# A minibinder against a Streptomycetaceae alpha/beta hydrolase

## The helix, the strand and the loops

We began with a 70-residue minibinder that laid a helix and a strand against its target, an alpha/beta hydrolase from Streptomycetaceae. Every structure and every effect on binding here is a model's prediction, presumably a reasonable guess, but never a measurement.

The target sequence: MLDSISGPIVLVAHSMGGTVITNAAAGKTNVKALVYIAAFVPDVGETQGELITKFPGSEVEPVSVPVPYTKADGTTGIDLYLSKDGQAAFAADISTADFRVLQATQRPFDADSFTFPTTAAAWRTIPTWGLVAGRDKAIPPACERWMYSRANARKIVEVPRSSHVVMISHPKIVADLIVDAAKATS

The starting binder: MLHRKRKKFLKRLVKALAEEFGLDVSDDDDDDDDDDDDTIEFKGDDNIRITALDLGGIFGSFVIIIPFPN

A model of the two together, with the target as the first chain:
Amino acid sequence: MLDSISGPIVLVAHSMGGTVITNAAAGKTNVKALVYIAAFVPDVGETQGELITKFPGSEVEPVSVPVPYTKADGTTGIDLYLSKDGQAAFAADISTADFRVLQATQRPFDADSFTFPTTAAAWRTIPTWGLVAGRDKAIPPACERWMYSRANARKIVEVPRSSHVVMISHPKIVADLIVDAAKATS
Amino acid sequence: MLHRKRKKFLKRLVKALAEEFGLDVSDDDDDDDDDDDDTIEFKGDDNIRITALDLGGIFGSFVIIIPFPN
Repeated sequence: MLDSISGPIVLVAHSMGGTVITNAAAGKTNVKALVYIAAFVPDVGETQGELITKFPGSEVEPVSVPVPYTKADGTTGIDLYLSKDGQAAFAADISTADFRVLQATQRPFDADSFTFPTTAAAWRTIPTWGLVAGRDKAIPPACERWMYSRANARKIVEVPRSSHVVMISHPKIVADLIVDAAKATS
Repeated sequence: MLHRKRKKFLKRLVKALAEEFGLDVSDDDDDDDDDDDDTIEFKGDDNIRITALDLGGIFGSFVIIIPFPN
């Protein structure tokens, strides 16, 4: 996909999407900026599980419901679902009605994704921007600040009262950071 | 119906982004939602495409791809 786009690209990721763009953009010369919105910014060899426990404050584990499933190869995998009690950890600053829609439509994570080592770190060569959700109880804000600082982010913006779903509760601030990145790398 | 409600959240971000780029943001661009994929595309003035991929994790962990024309 990225290779089929000839013009300059800004990649934006939230949460676990940060691991996705960190790996996918490595070596892509058309990717000019990475924007991390309350997102993981792993280095080579790191896992999301290691990062989320590096600082205190994550409430992901108590609100995750593990559900076993049978993989295509016959082995057992674990899907993680967000329980009804997860609003305080992930979405404290939106209405309960909106949270219920998100919960009812959620797709589980495979628990293996938390233990998979990162293989490439695009932020080592591509300029980055970071947004810290200041009351994030999924990825601790101290972890977000640490990751963006380590990546030498050109700009770090903090939304002091936002939950993990900062793009839902504060969409204009998120959009403003993305535009800043686009303007800085045009 | 319920999946369309979920897509509203990411569409709000994409709409705010289109406004910041100075694009026309009409409310009648839902035609791309008929597919069963996790992709939201904005085709405002046909010059800029904003593609958002809903990764399906906690609250729609997402990736947005913004290619610039010209």

Along the binder's helix, F9 nestled among the target's D98, V101, L102 and I168, while L13, L17 and F21 followed the target helix from P171 to A182. The binder's third strand ran beside a target strand, with backbone hydrogen bonds from F62, I64, I66 and the following loop residue F68 to the target's H14, V12, V10 and P8. In the binder's loops, I58 and F59 leaned on target L82 and F90, and D38 formed a salt bridge with target R107.

## The second strand and the helix face

Trial 1 made the edit G56→L in the binder's second strand, and predicted affinity held steady. The glycine had only grazed the target's Q106 and R107. Leucine rested against R107 and made a backbone hydrogen bond with it, but that closer fit brought no evident gain.

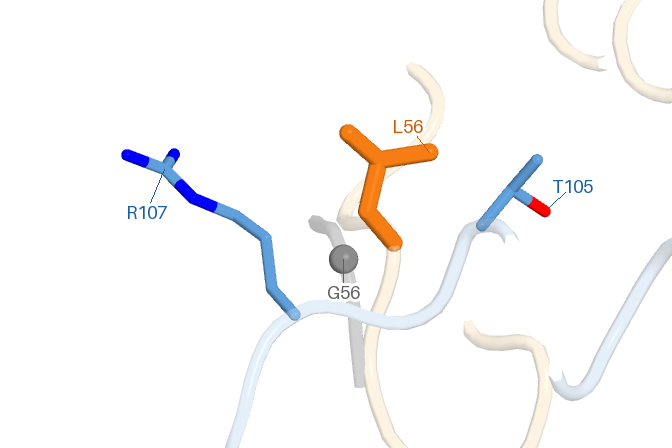
G56→L near target T105 and R107, with the old side chain gray, the new one orange and the target's residues blue. Throughout, dashed lines are the polar contacts of just the one model drawn; the text follows the consensus of the predictions, so the two can differ.

With A16→L in the binder's helix, trial 2 raised predicted affinity. Alanine had scarcely reached target A175, whereas leucine extended to the ring of target P171. The longer side chain probably covered nonpolar surface that a methyl group had left open. This became the best design so far, and L16 was carried forward.

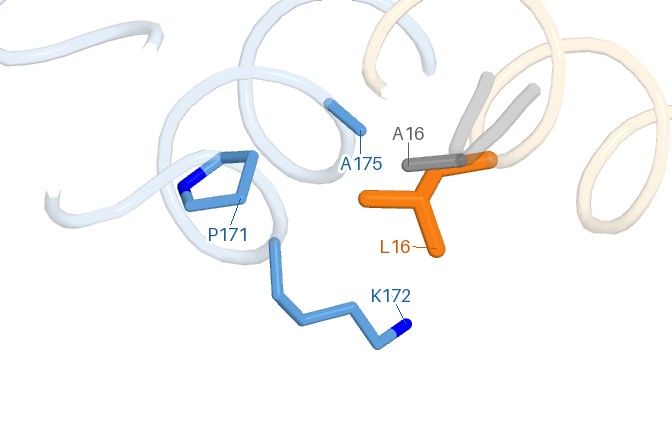
A16→L beside target P171, K172 and A175.

One helical turn away, trial 3 tried R12→K, with no real change in predicted affinity. Both side chains lay against target P171. Each has a positive tip on a long hydrocarbon stem, and either stem apparently served. R12 stayed.

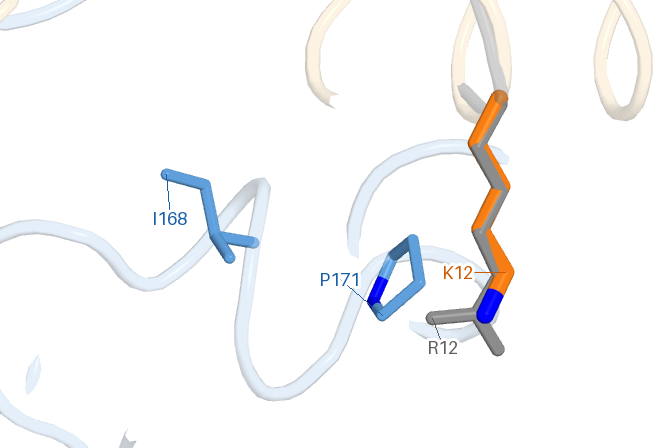
R12→K with target I168 and P171.

## Along the paired strand

Trial 4 put F62→L into the binder's third strand, and predicted affinity stayed level. Leucine kept the backbone hydrogen bond and the packing with target H14 but lost phenylalanine's contact with target M167. Nearby, binder L55 reached target V20, and binder F59 traded target V60 and A138 for L102. The aromatic ring seemed dispensable, though the edit was not adopted.

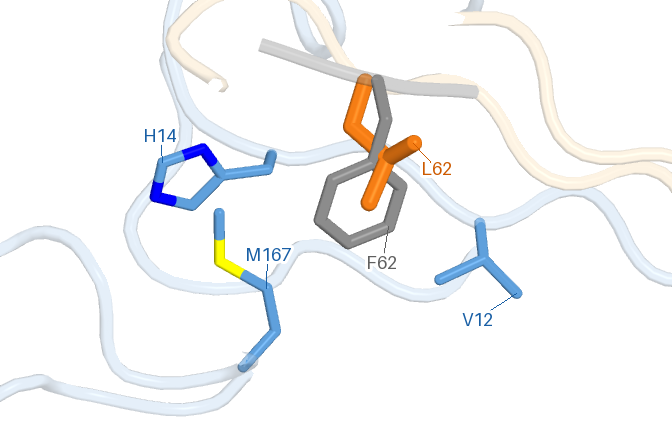
F62→L among target V12, H14 and M167.

Further along that strand came trial 5, P67→T, and predicted affinity rose sharply. Proline and threonine both touched target I5, so the contacts do not explain the gain. One plausible reason lies in the backbone: proline lacks an amide hydrogen and fits poorly into a regular sheet, while beta-branched threonine favors strands. T67 joined L16 in the best design so far.

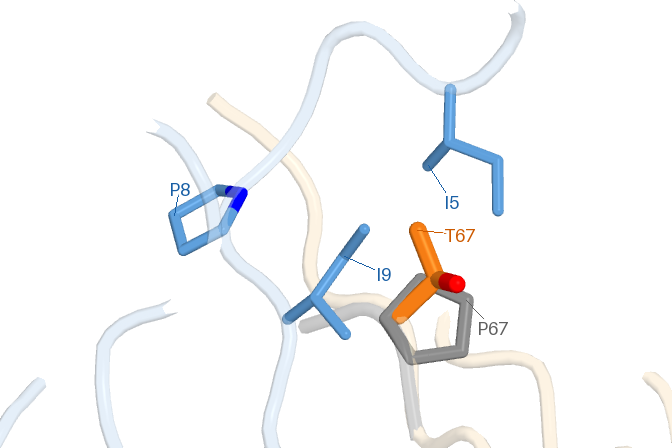
P67→T next to target I5, P8 and I9.

Predicted affinity was essentially unchanged by F62→S in trial 6. Little serine gave up the packing against target H14 and M167 but held the backbone hydrogen bond to H14. Elsewhere, binder E20 settled against target A175 and D176. Position 62 appeared to need little bulk, and F62 remained.

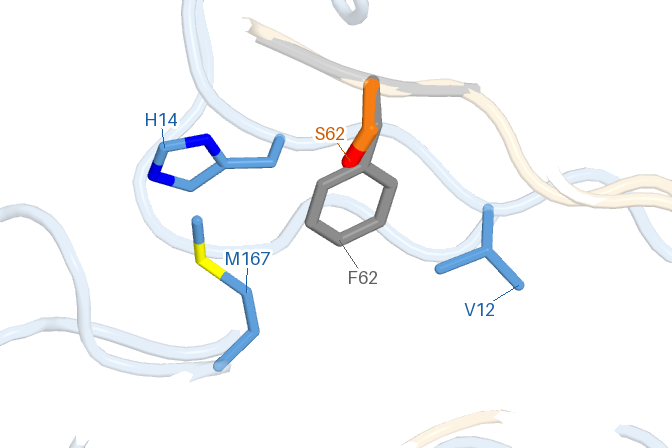
F62→S with target V12, H14 and M167.

## The loops and the strand's neighborhood

In trial 7, the loop edit D38→S left predicted affinity where it was. Aspartate's salt bridge to target R107 disappeared, and serine made only glancing contact. That ion pair may have been worth little, as often happens when water competes for both charges. The serine was not kept.

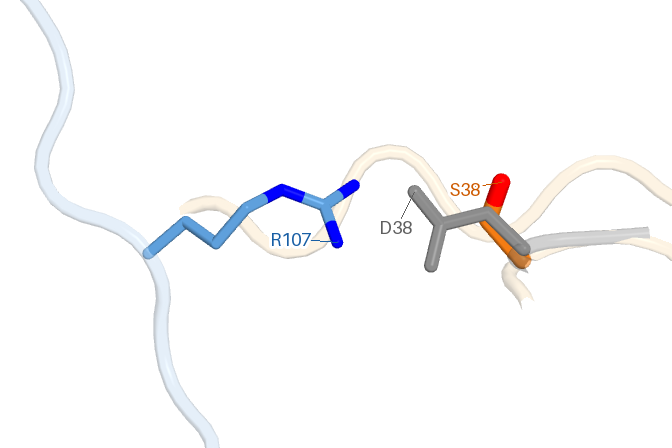
D38→S facing target R107.

At the binder's C-terminus, trial 8 introduced N70→E, and predicted affinity neither rose nor fell. Asparagine had brushed the target's S6, G7 and P8, and glutamate brushed only G7 and P8. A few contacts shifted elsewhere, but the new charge found no partner, and the edit was set aside.

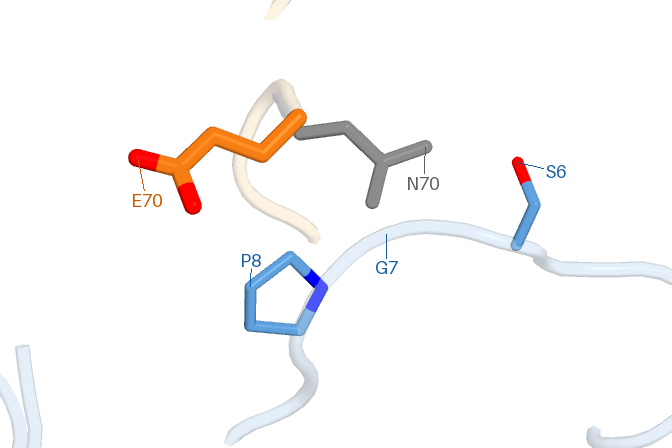
N70→E by the target loop of S6, G7 and P8.

Trial 9 returned to the strand with F62→D, and predicted affinity fell. Aspartate kept the backbone bond to target H14 and lost the packing against H14 and M167. But serine had done the same without penalty, so the likelier culprit was a negative charge in partly nonpolar surroundings. The neighbors loosened too: binder S61 lost its hydrogen bond to the backbone of target M16, V63 left target V20, and F59 left target H164. F62 was retained.

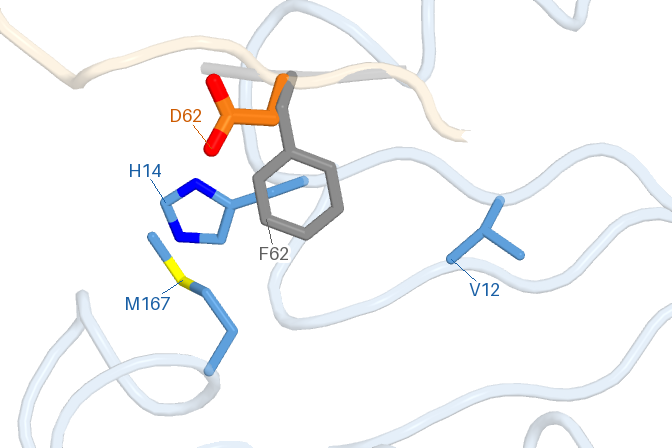
F62→D alongside target V12, H14 and M167.

## The helix and the surrounding loops

Trial 10 combined L17→I in the helix with D38→N in the loop, and predicted affinity rose. Isoleucine met the same target residues as leucine, A175 and I178, with a differently branched shape. Asparagine replaced the salt bridge to target R107 with a hydrogen bond. Binder L16 also gained contact with target K172, and E20 with target A175 and D176. The helix may have seated more snugly, but neither edit was tested alone, so we cannot divide the credit. Both entered the best design so far.

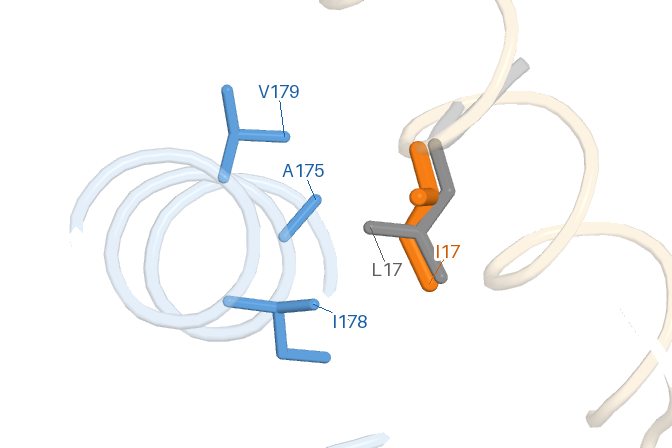
L17→I against target A175, I178 and V179.

The loop edit I58→M, in trial 11, made no appreciable difference to predicted affinity. Isoleucine had rested on target L82 and F109, and flexible methionine added target S64, L80 and Y81. Perhaps the cost of ordering a floppier side chain offset its reach. I58 stayed.

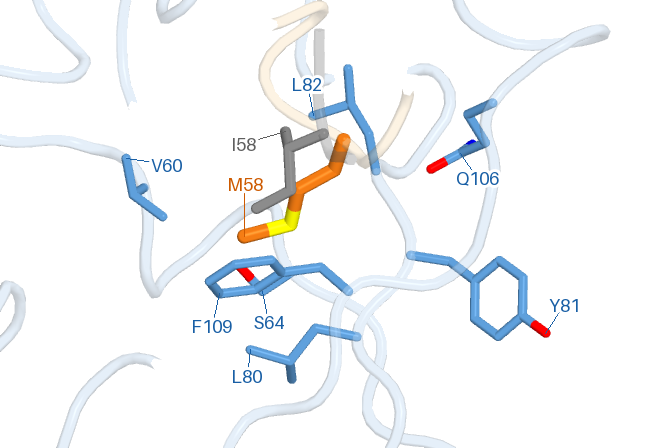
I58→M amid target S64, L80, Y81, L82 and F109.

Trial 12 tried N70→Q, and predicted affinity remained flat. Where asparagine had only skimmed the target loop, the longer glutamine lay against S6 and G7 and hydrogen-bonded to the S6 backbone. Binder H3 also reached target T105. A bond at a probably mobile chain end may buy little, and N70 was left in place.

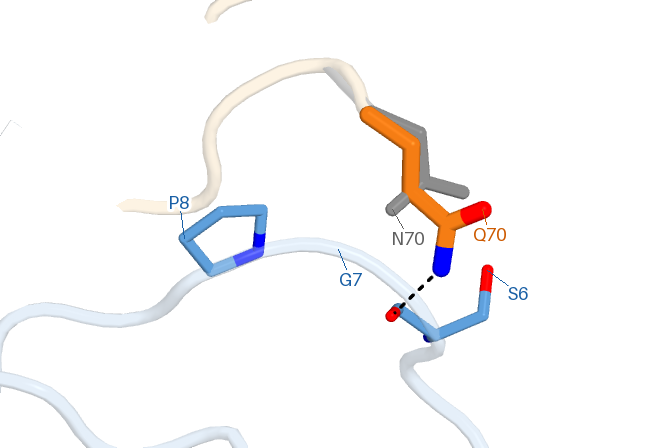
N70→Q near target S6, G7 and P8.

## Charged residues at the interface

Reversing a charge in the second strand, D54→K lowered predicted affinity in trial 13. Aspartate had held target R107 through a salt bridge and a backbone hydrogen bond, while lysine made no lasting contact with the target. Binder R6 also lost its hydrogen bonds to target T105 and the L102 backbone. Repulsion between lysine and R107 plausibly unsettled this side of the interface, and D54 stayed.

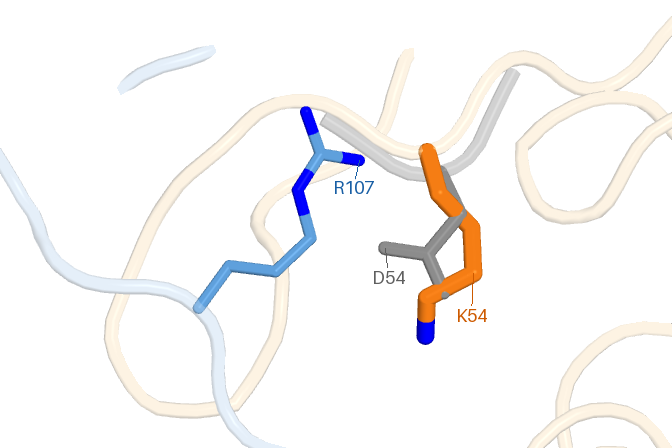
D54→K opposite target R107.

Trial 14 reversed a charge on the helix, E20→R, and predicted affinity came out about the same. Glutamate had formed a salt bridge with target K172 while sitting close to the like charge of target D176. Arginine paired with D176 instead and still lay against target A175 and V179. With both charges on offer, the target apparently accommodated either sign. E20 was kept.

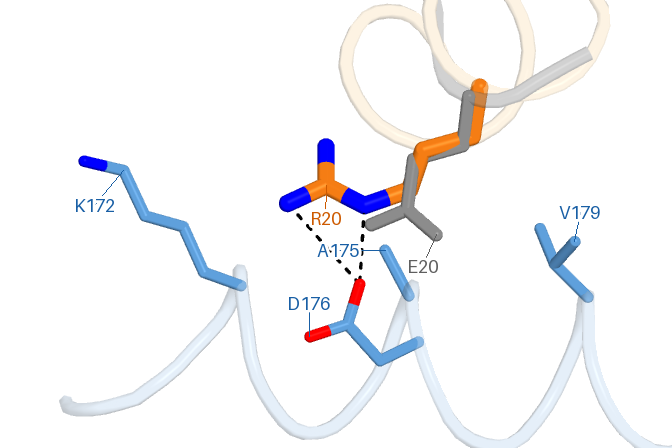
E20→R with target K172, A175, D176 and V179.

## The loop before the strand, and the tail

For G57→D in trial 15, predicted affinity showed no clear movement. Glycine had hovered near target Q106, R107 and F109, whereas aspartate touched target M16. Around target R107, the hydrogen bonds from binder N38 and the D54 backbone disappeared, and one from the G56 backbone formed. These exchanges may have cancelled out, and the edit was not taken up.

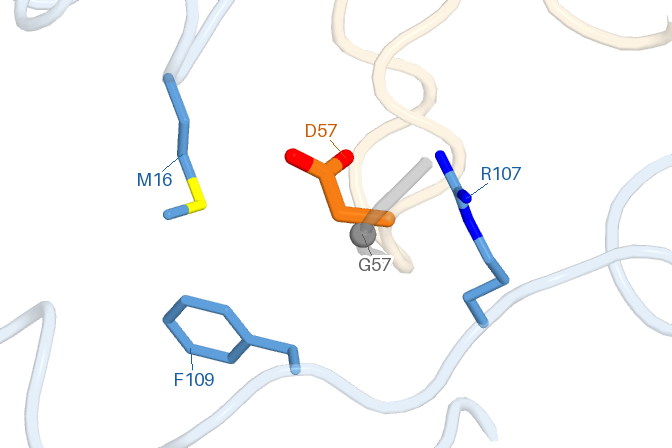
G57→D among target M16, R107 and F109.

Trial 16 brought I58→M and N70→Q together, and predicted affinity was much as before. Methionine added target L80 and Y81 to isoleucine's contacts with L82 and F109. Glutamine, replacing the loosely placed asparagine, hydrogen-bonded to target S6, including its backbone. Together, as separately, these edits added contacts without an evident benefit, and neither was retained.

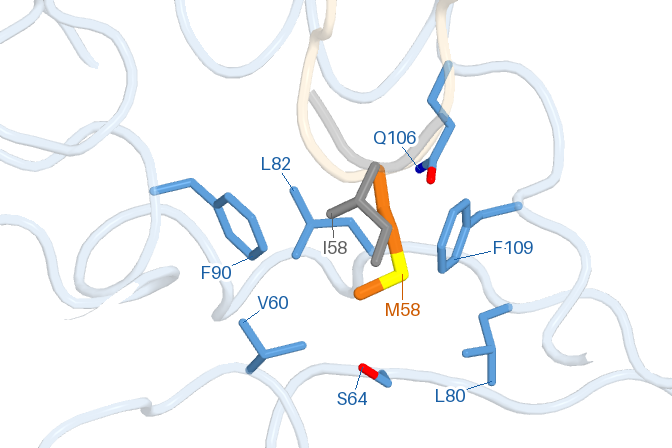
I58→M with target residues including S64, L80, L82 and F109.

## The whole interface

The best design overall came from trial 10 and carried A16→L, L17→I, D38→N and P67→T. Its predicted affinity was far above that of the start, and its interface was modelled with confidence.

Its sequence: MLHRKRKKFLKRLVKLIAEEFGLDVSDDDDDDDDDDDNTIEFKGDDNIRITALDLGGIFGSFVIIITFPN

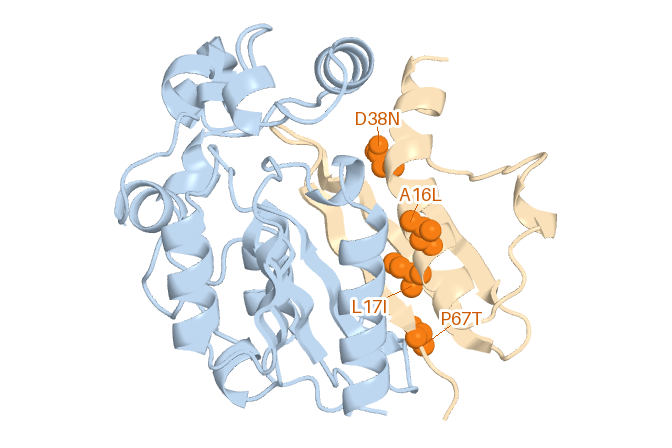
The final complex, with the target pale blue, the binder pale orange and the side chains that differ from the start as orange spheres.

So what did this target want? The predictions favored a nonpolar helix face, with binder F9, L13, I17 and F21 spread over the target's helices and leucine rather than alanine at 16 to cover target P171. They also favored a strand paired backbone to backbone with the target from P8 to H14, with threonine rather than proline at binder position 67. The hydrophobic V63, I64, I65 and F68 lined that pairing, although they, like F9, L13 and F21, were never varied.

On charge, the predictions favored keeping binder D54 opposite target R107, and avoiding lysine there and aspartate at 62. Position 62 otherwise accepted uncharged side chains large and small, 20 accepted either charge, and 38 did not need its salt bridge. Extra contacts at binder positions 56, 58 and 70 brought no predicted gain, so a larger footprint alone was not enough.